Researcher: The binder covers a helical face of an ATP-binding protein from Coriobacteriales, where charged residues border a hydrophobic patch.

The target sequence is MSQNVSITVPADPEYARPVRMLAANLAVLAGLSVEDVEDARMVAEEGFVWCCATEPDAVAIEFKVGEGNVAISYAFGPSELAEDDQTSTYAELILSAVCDECSYDEATRTLRLTKSADVADA

The starting 63-residue minibinder is NNRRRYSVKELYYMAYEAVYLYFEGDEGARDRAVEMVADENVKLFIGIYNYLFDRAAKTGMSP

The two are predicted to dock like this:
């Protein structure tokens, strides 16, 4: 059973701190390890700042909190995509390396990040 | 010689710390981190560092 927590914040990088604090606390509730909580905190900030760089009016953020799993969805409105390709490349590289899953849907302008506890199936 | 290969995730955390330290007044943090990184990783480390540095200069950075 998962729990949903939703917030909408201005697309202002100063709100990255409350966003990552919420992500970290929800990751603790999900039962993630200390390392995975830190990863969730960092990717939540990285994803939020990425959304802000396109300068939308606001970012709607949904956290799905399950046992050993946190999924973060960022939905943001139309914006002018003025970010250079190199910046987008590094953001994607970092998110892919730290998140378990990361995807962006251009049609819905939704960025989705997932952090899960390791499933020991050796 | 203590240079190591690091994963992308490890390079990201190392770069993030180096940028944070720079804005705390430790301007040698980047060069010290580069000294720990294997030659094949240096370009990627610097790329991640510059990306984070440019972002921090605009918005600030917090641990």
């Amino acid at each position: 059973m998962s729990q949903n927590v939703s917030i909408t914040v201005p697309a202002d990088p100063e709100y990255a701190r409350p966003v990552r604090m919420l992500a970290a606390n929800l990751a603790v509730l999900a039962g993630l390890s200390v390392e995975d909580v830190e990863d969730a905190r960092m990717v939540a900030e990285e994803g939020f700042v990425w959304c802000c760089a396109t300068e939308p009016d606001a970012v709607a953020i949904e956290f799905k909190v399950g046992e050993g799993n946190v999924a973060i969805s960022y939905a943001f409105g139309p914006s002018e995509l003025a970010e250079d390709d190199q910046t987008s490349t590094y953001a994607e590289l970092i998110l892919s390396a730290v998140c378990d899953e990361c995807s962006y849907d251009e049609a819905t302008r939704t960025l989705r990040l997932t952090k899960s506890a390791d499933v020991a199936d050796a | 010689n203590n240079r190591r290969r690091y994963s992308v995730k490890e390079l990201y955390y190392m770069a993030y710390e180096a940028v944070y330290l720079y804005f705390e007044g430790d301007e040698g943090a980047r060069d010290r981190a580069v000294e720990m990184v294997a030659d094949e990783n240096v370009k990627l480390f610097i790329g991640i560092y510059n990306y984070l540095f440019d972002r921090a200069a605009k918005t600030g950075m917090s641990p």

How do they meet?

Modeller: The binder's first helix lays V8, K9, Y12, Y13 and Y16 across the target, its third helix adds I48, Y51 and R55, and its tail reaches the target's R20. Every structure and binding effect here is computed, not measured. Each round's replacements are made in the binder and compared with the baseline, the best design so far.

Researcher: Does the binder bind better with I48V+Y51L?

Modeller: No, it is predicted to be far worse. In the baseline, I48 touches the target's Y90, while Y51 hydrogen-bonds to target E46 and lies against T87, Y90, A91 and I94. Both replacements are smaller and may leave that patch underfilled, but no reliable complex emerges to show it.

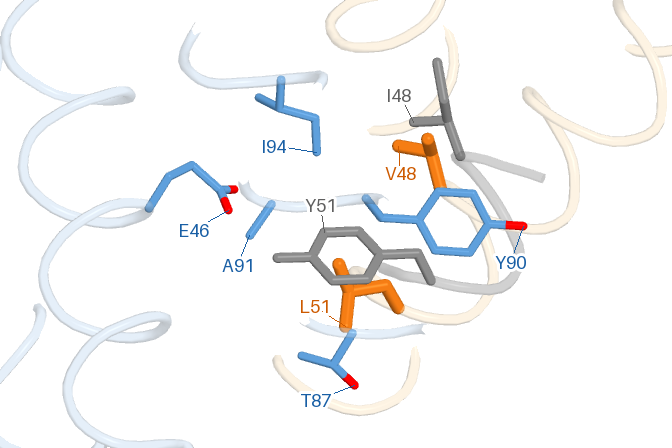
Y51L and I48V near target E46, Y90 and I94, with old side chains gray, new ones orange and target residues blue. Throughout, dashed lines are the polar contacts of just the one model drawn; the description keeps to bonds found in a majority of the models.

Researcher: Is K9Q+G47M likely to hurt the interaction?

Modeller: Yes, the prediction is much worse, again without a trustworthy placement. Neutral glutamine cannot keep K9's salt bridges to target E35 and D39. Methionine also adds bulk where G47 grazes target Y90, so either could be responsible.

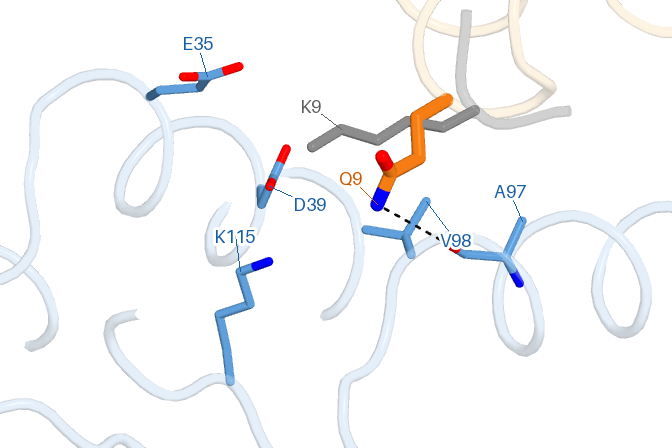
K9Q with target E35, D39, A97, V98 and K115.

Researcher: Describe the change in predicted affinity from T59V+S62D.

Modeller: Predicted affinity rises, and this becomes the baseline. T59 only brushes target P13, whereas V59 rests against target E14. D62 gives up serine's hydrogen bonds to target R20 but stays against it and forms a salt bridge with R17. An acid plausibly suits these arginines, though the two replacements share the credit.

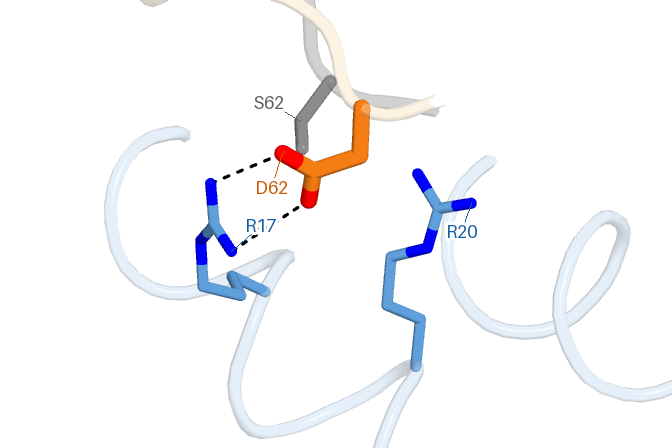
S62D beside target R17 and R20.

Researcher: Does Y51V+R55K make the binder less effective?

Modeller: Yes, far less effective in the prediction. K55 preserves arginine's salt bridges to target E45 and E46. V51, however, keeps only target Y90 among the tyrosine's partners. The missing ring is the likelier cause, and a new contact between binder L44 and target Y90 does not compensate.

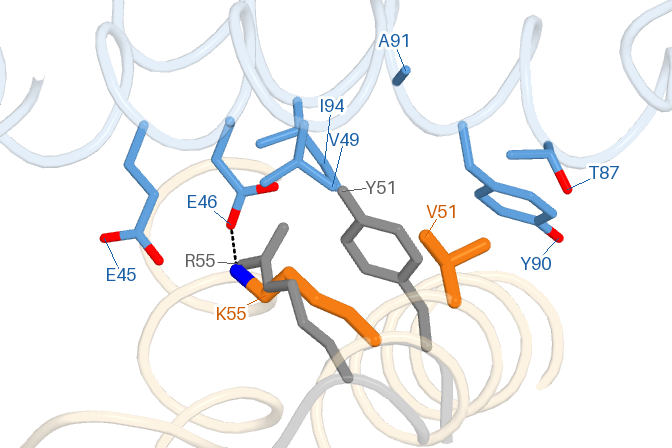
Y51V and R55K with target E45, E46, Y90 and I94.

Researcher: Does K9Y+Y12L reduce affinity?

Modeller: Yes, modelled affinity decreases. Y9 hydrogen-bonds to target D39, but both salt bridges go. L12 still meets target M42 and I94, yet lacks tyrosine's hydrogen bond to E46. Both replacements thus weaken the pairing with target acids, which may explain the decline.

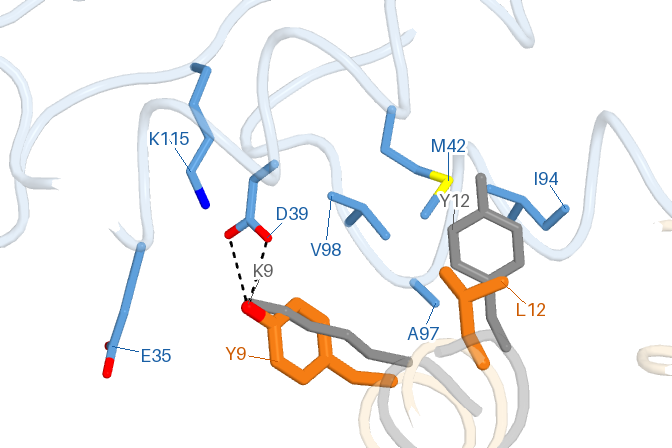
K9Y and Y12L with target E35, D39, M42 and I94.

Researcher: What's the likely effect of V8I+Y51S?

Modeller: A large predicted loss in binding. I8 touches target L93 and A97 just as valine does. S51 hardly reaches target Y90 and loses the tyrosine's other contacts, again pointing to a need for bulk at position 51.

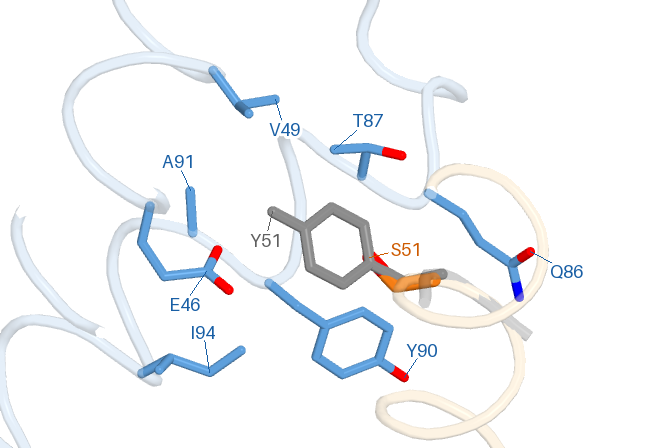
Y51S with target E46, T87, Y90, A91 and I94.

Researcher: Does the binder bind better with L44M+R55T?

Modeller: No, it is predicted to be worse. M44 makes firmer contact with target L93 than leucine does. T55 still touches target V49 but, being short and neutral, forfeits the salt bridges to E45 and E46. That probably outweighs the added packing.

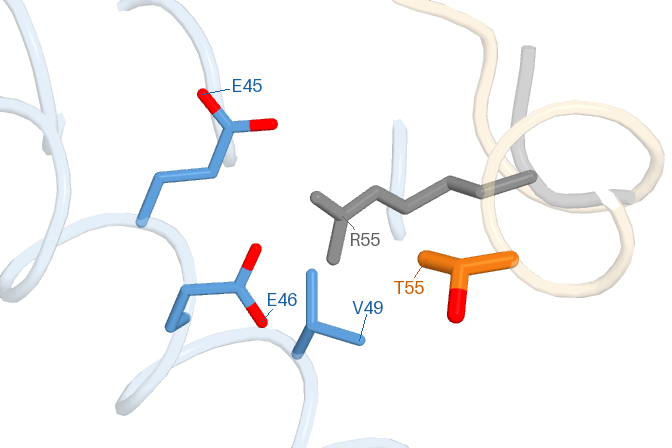
R55T with target E45, E46 and V49.

Researcher: Is V8D+Y13K likely to hurt the interaction?

Modeller: Yes, it is expected to hurt badly. D8 puts a charge beside hydrophobic target L93 and A97 and nearly loses touch with them. K13 trades a hydrogen bond to target D39 for a salt bridge but loses contact with E38, while binder K9 loses its bridge to target E35. Adding a charge pair seems insufficient when packing suffers.

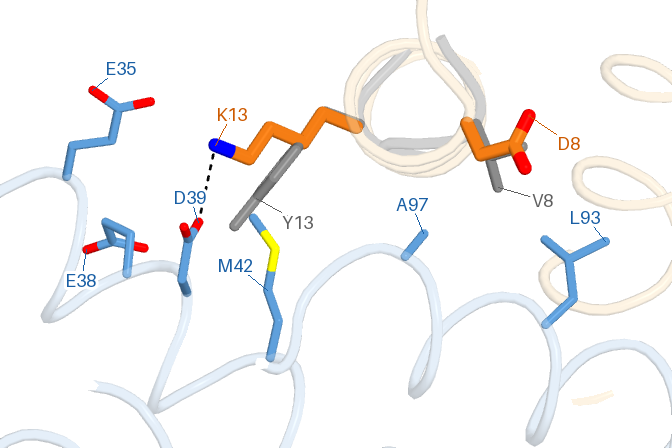
Y13K and V8D with target E38, D39, M42, L93 and A97.

Researcher: Describe the change in predicted affinity from Y51F+D62F.

Modeller: Predicted affinity holds about steady, so the baseline stays. F51 loses the hydrogen bond to target E46 but still covers T87, Y90 and I94. F62 loses the bridge to target R17, while its backbone hydrogen-bonds to R20. The ring at 51 appears to matter more than the hydroxyl, although the two replacements could offset each other.

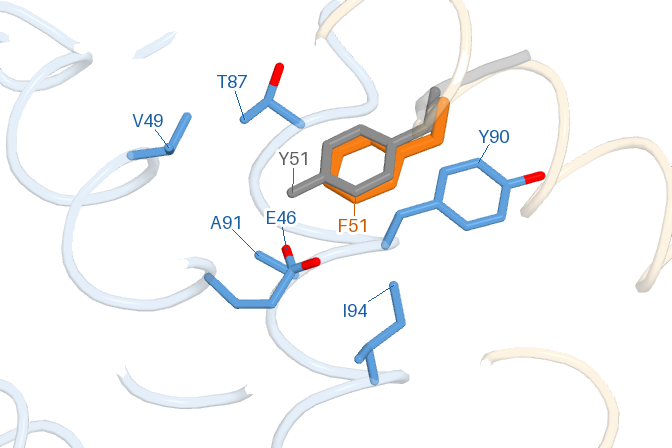
Y51F with target E46, T87, Y90 and I94.

Researcher: Does K9Y+Y51Q make the binder less effective?

Modeller: Yes, much less effective by prediction, with no dependable binding arrangement. It removes both the charge facing target E35 and D39 and the ring against target Y90 and I94. There are no reliable new contacts to interpret.

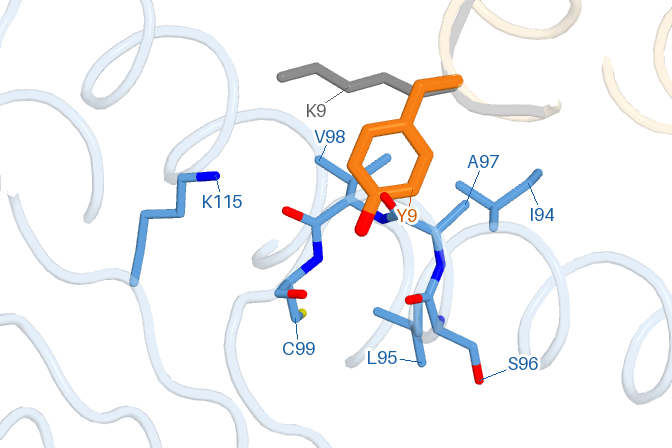
K9Y, with the variant laid onto the earlier design's pose, near target A97, V98 and K115.

Researcher: Does Y16K+E24Q reduce affinity?

Modeller: Yes, computed affinity decreases. Binder position 16 touches target M42 as either tyrosine or lysine, and position 24 has no steady target contact either way. The contacts don't explain this loss.

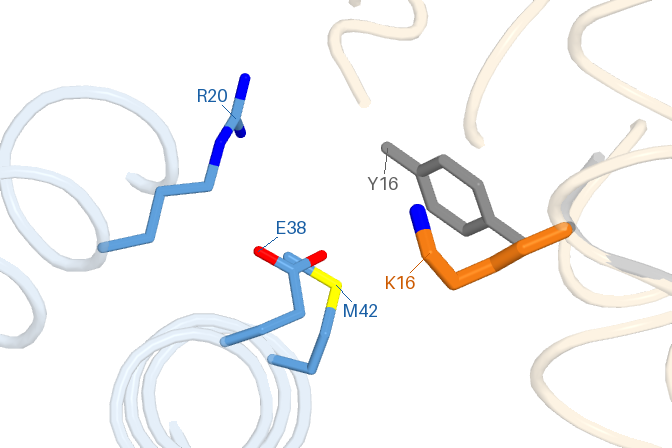
Y16K with target R20, E38 and M42.

Researcher: What's the likely effect of K9R+Y16H?

Modeller: A predicted gain in binding, and both join the baseline. R9 keeps the salt bridges to target E35 and D39 and now also lies along E35. It loses contact with target A97, but the lysine's close approach to the like-charged target K115 disappears too. H16 touches target M42 as tyrosine does. Arginine offers the more visible explanation, but its effect is not isolated.

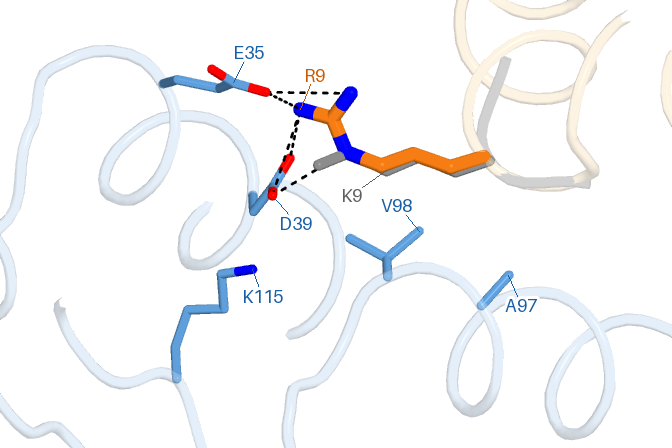
K9R with target E35, D39, A97, V98 and K115.

Researcher: Does the binder bind better with R9S+G47I?

Modeller: No, the prediction is far worse and yields no convincing complex. Serine cannot form arginine's bridges to target E35 and D39, and isoleucine may crowd the space near target Y90. As with K9Q+G47M, lost charge and added bulk cannot be separated.

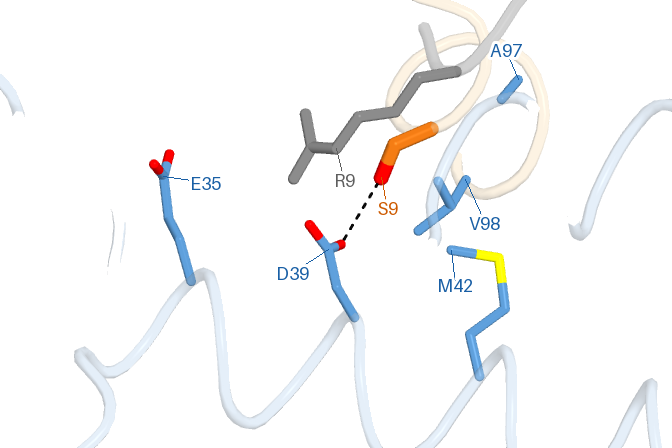
R9S with target E35, D39, M42, A97 and V98.

Researcher: Is D39E+Y51H likely to hurt the interaction?

Modeller: Yes, it is predicted to hurt. The binder's own residue 39 makes no steady target contact before or after. H51 keeps a hydrogen bond to target E46 and touches T87, Y90 and A91, but loses I94. Binder Y12 also loses its hold on target E46. A smaller, more polar ring seems to suit this patch less well.

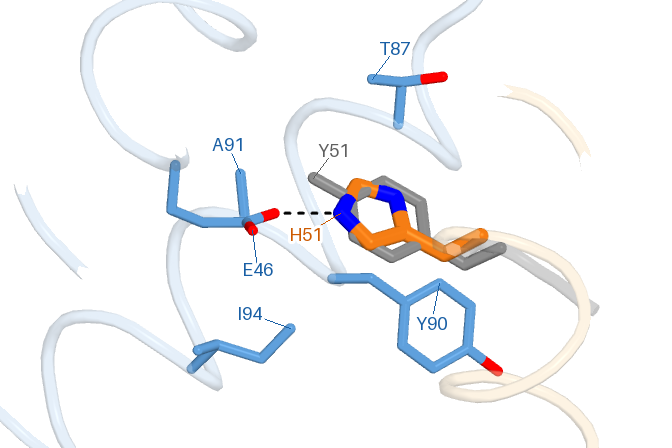
Y51H with target E46, T87, Y90, A91 and I94.

Researcher: Describe the change in predicted affinity from R9M+V59M.

Modeller: Predicted affinity falls sharply. M9 retains contact with target V98 but neither salt bridge, and binder Y13 loses a hydrogen bond to the backbone of target D39. M59 keeps target P13 but loses E14. The result fits a need for positive charge at 9, though position 59 may contribute.

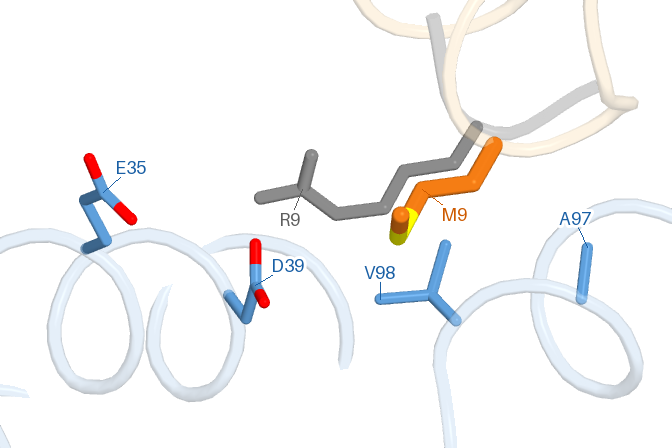
R9M with target E35, D39, A97 and V98.

Researcher: Does H16Y+L52N make the binder less effective?

Modeller: Yes, far less effective in the model. Y16 touches target M42 just as histidine does, and position 52 only skims target E46 before and after, so the contacts leave this unexplained. Since earlier baselines carry Y16, asparagine may be unsettling the third helix, but that is conjecture.

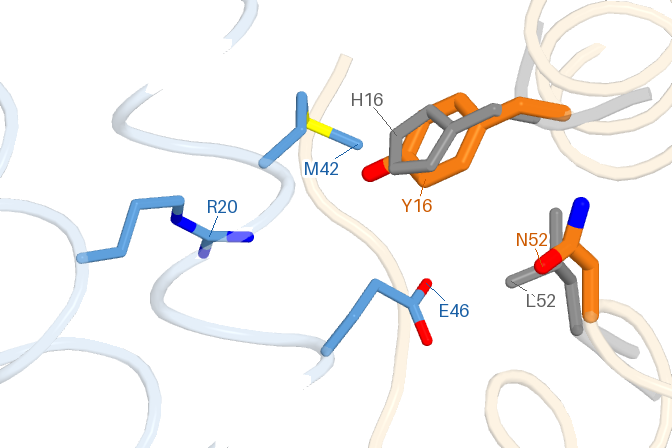
H16Y and L52N with target R20, M42 and E46.

Researcher: Which design is best overall?

Modeller: The one carrying K9R+Y16H+T59V+S62D. It is predicted to bind far better than the start, with a confidently modelled interface.

Its sequence is NNRRRYSVRELYYMAHEAVYLYFEGDEGARDRAVEMVADENVKLFIGIYNYLFDRAAKVGMDP

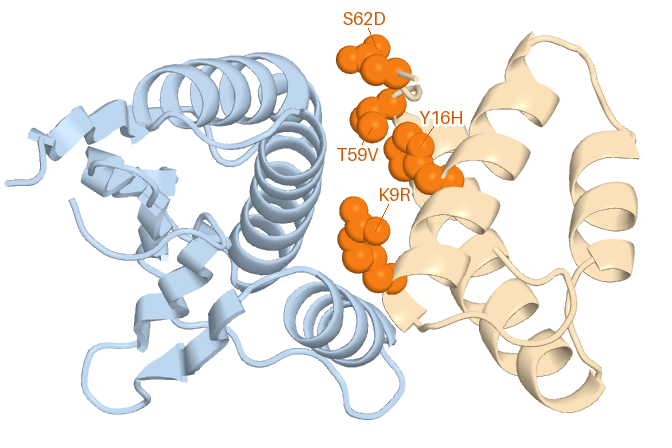
The final complex, with the target pale blue, the binder pale orange and side chains that differ from the start as orange spheres.

Researcher: What does this target want from a binder?

Modeller: The predictions favor an aromatic and hydrophobic centre flanked by complementary charges, although replacements always come in pairs, so individual preferences are inferred. Binder position 51 favors tyrosine, or possibly phenylalanine, against target Y90 and I94. Binder Y12 and Y13 cover target M42 while hydrogen-bonding to E46 and D39, and H16 adjoins them. Positions 8 and 48 suit hydrophobic side chains facing target L93, A97 and Y90.

Long, positive side chains are favored at binder position 9, for target E35 and D39, and at 55, for target E45 and E46. Near the tail, V59 meets target P13 and E14, and D62 pairs with target R17 and R20, though that acid may be dispensable.

The predictions disfavor neutral residues at 9 or 55, smaller side chains at 51, leucine at 12, an acid at 8 and lysine at 13 or 16. Bulk at 47 and asparagine at 52 are also suspect.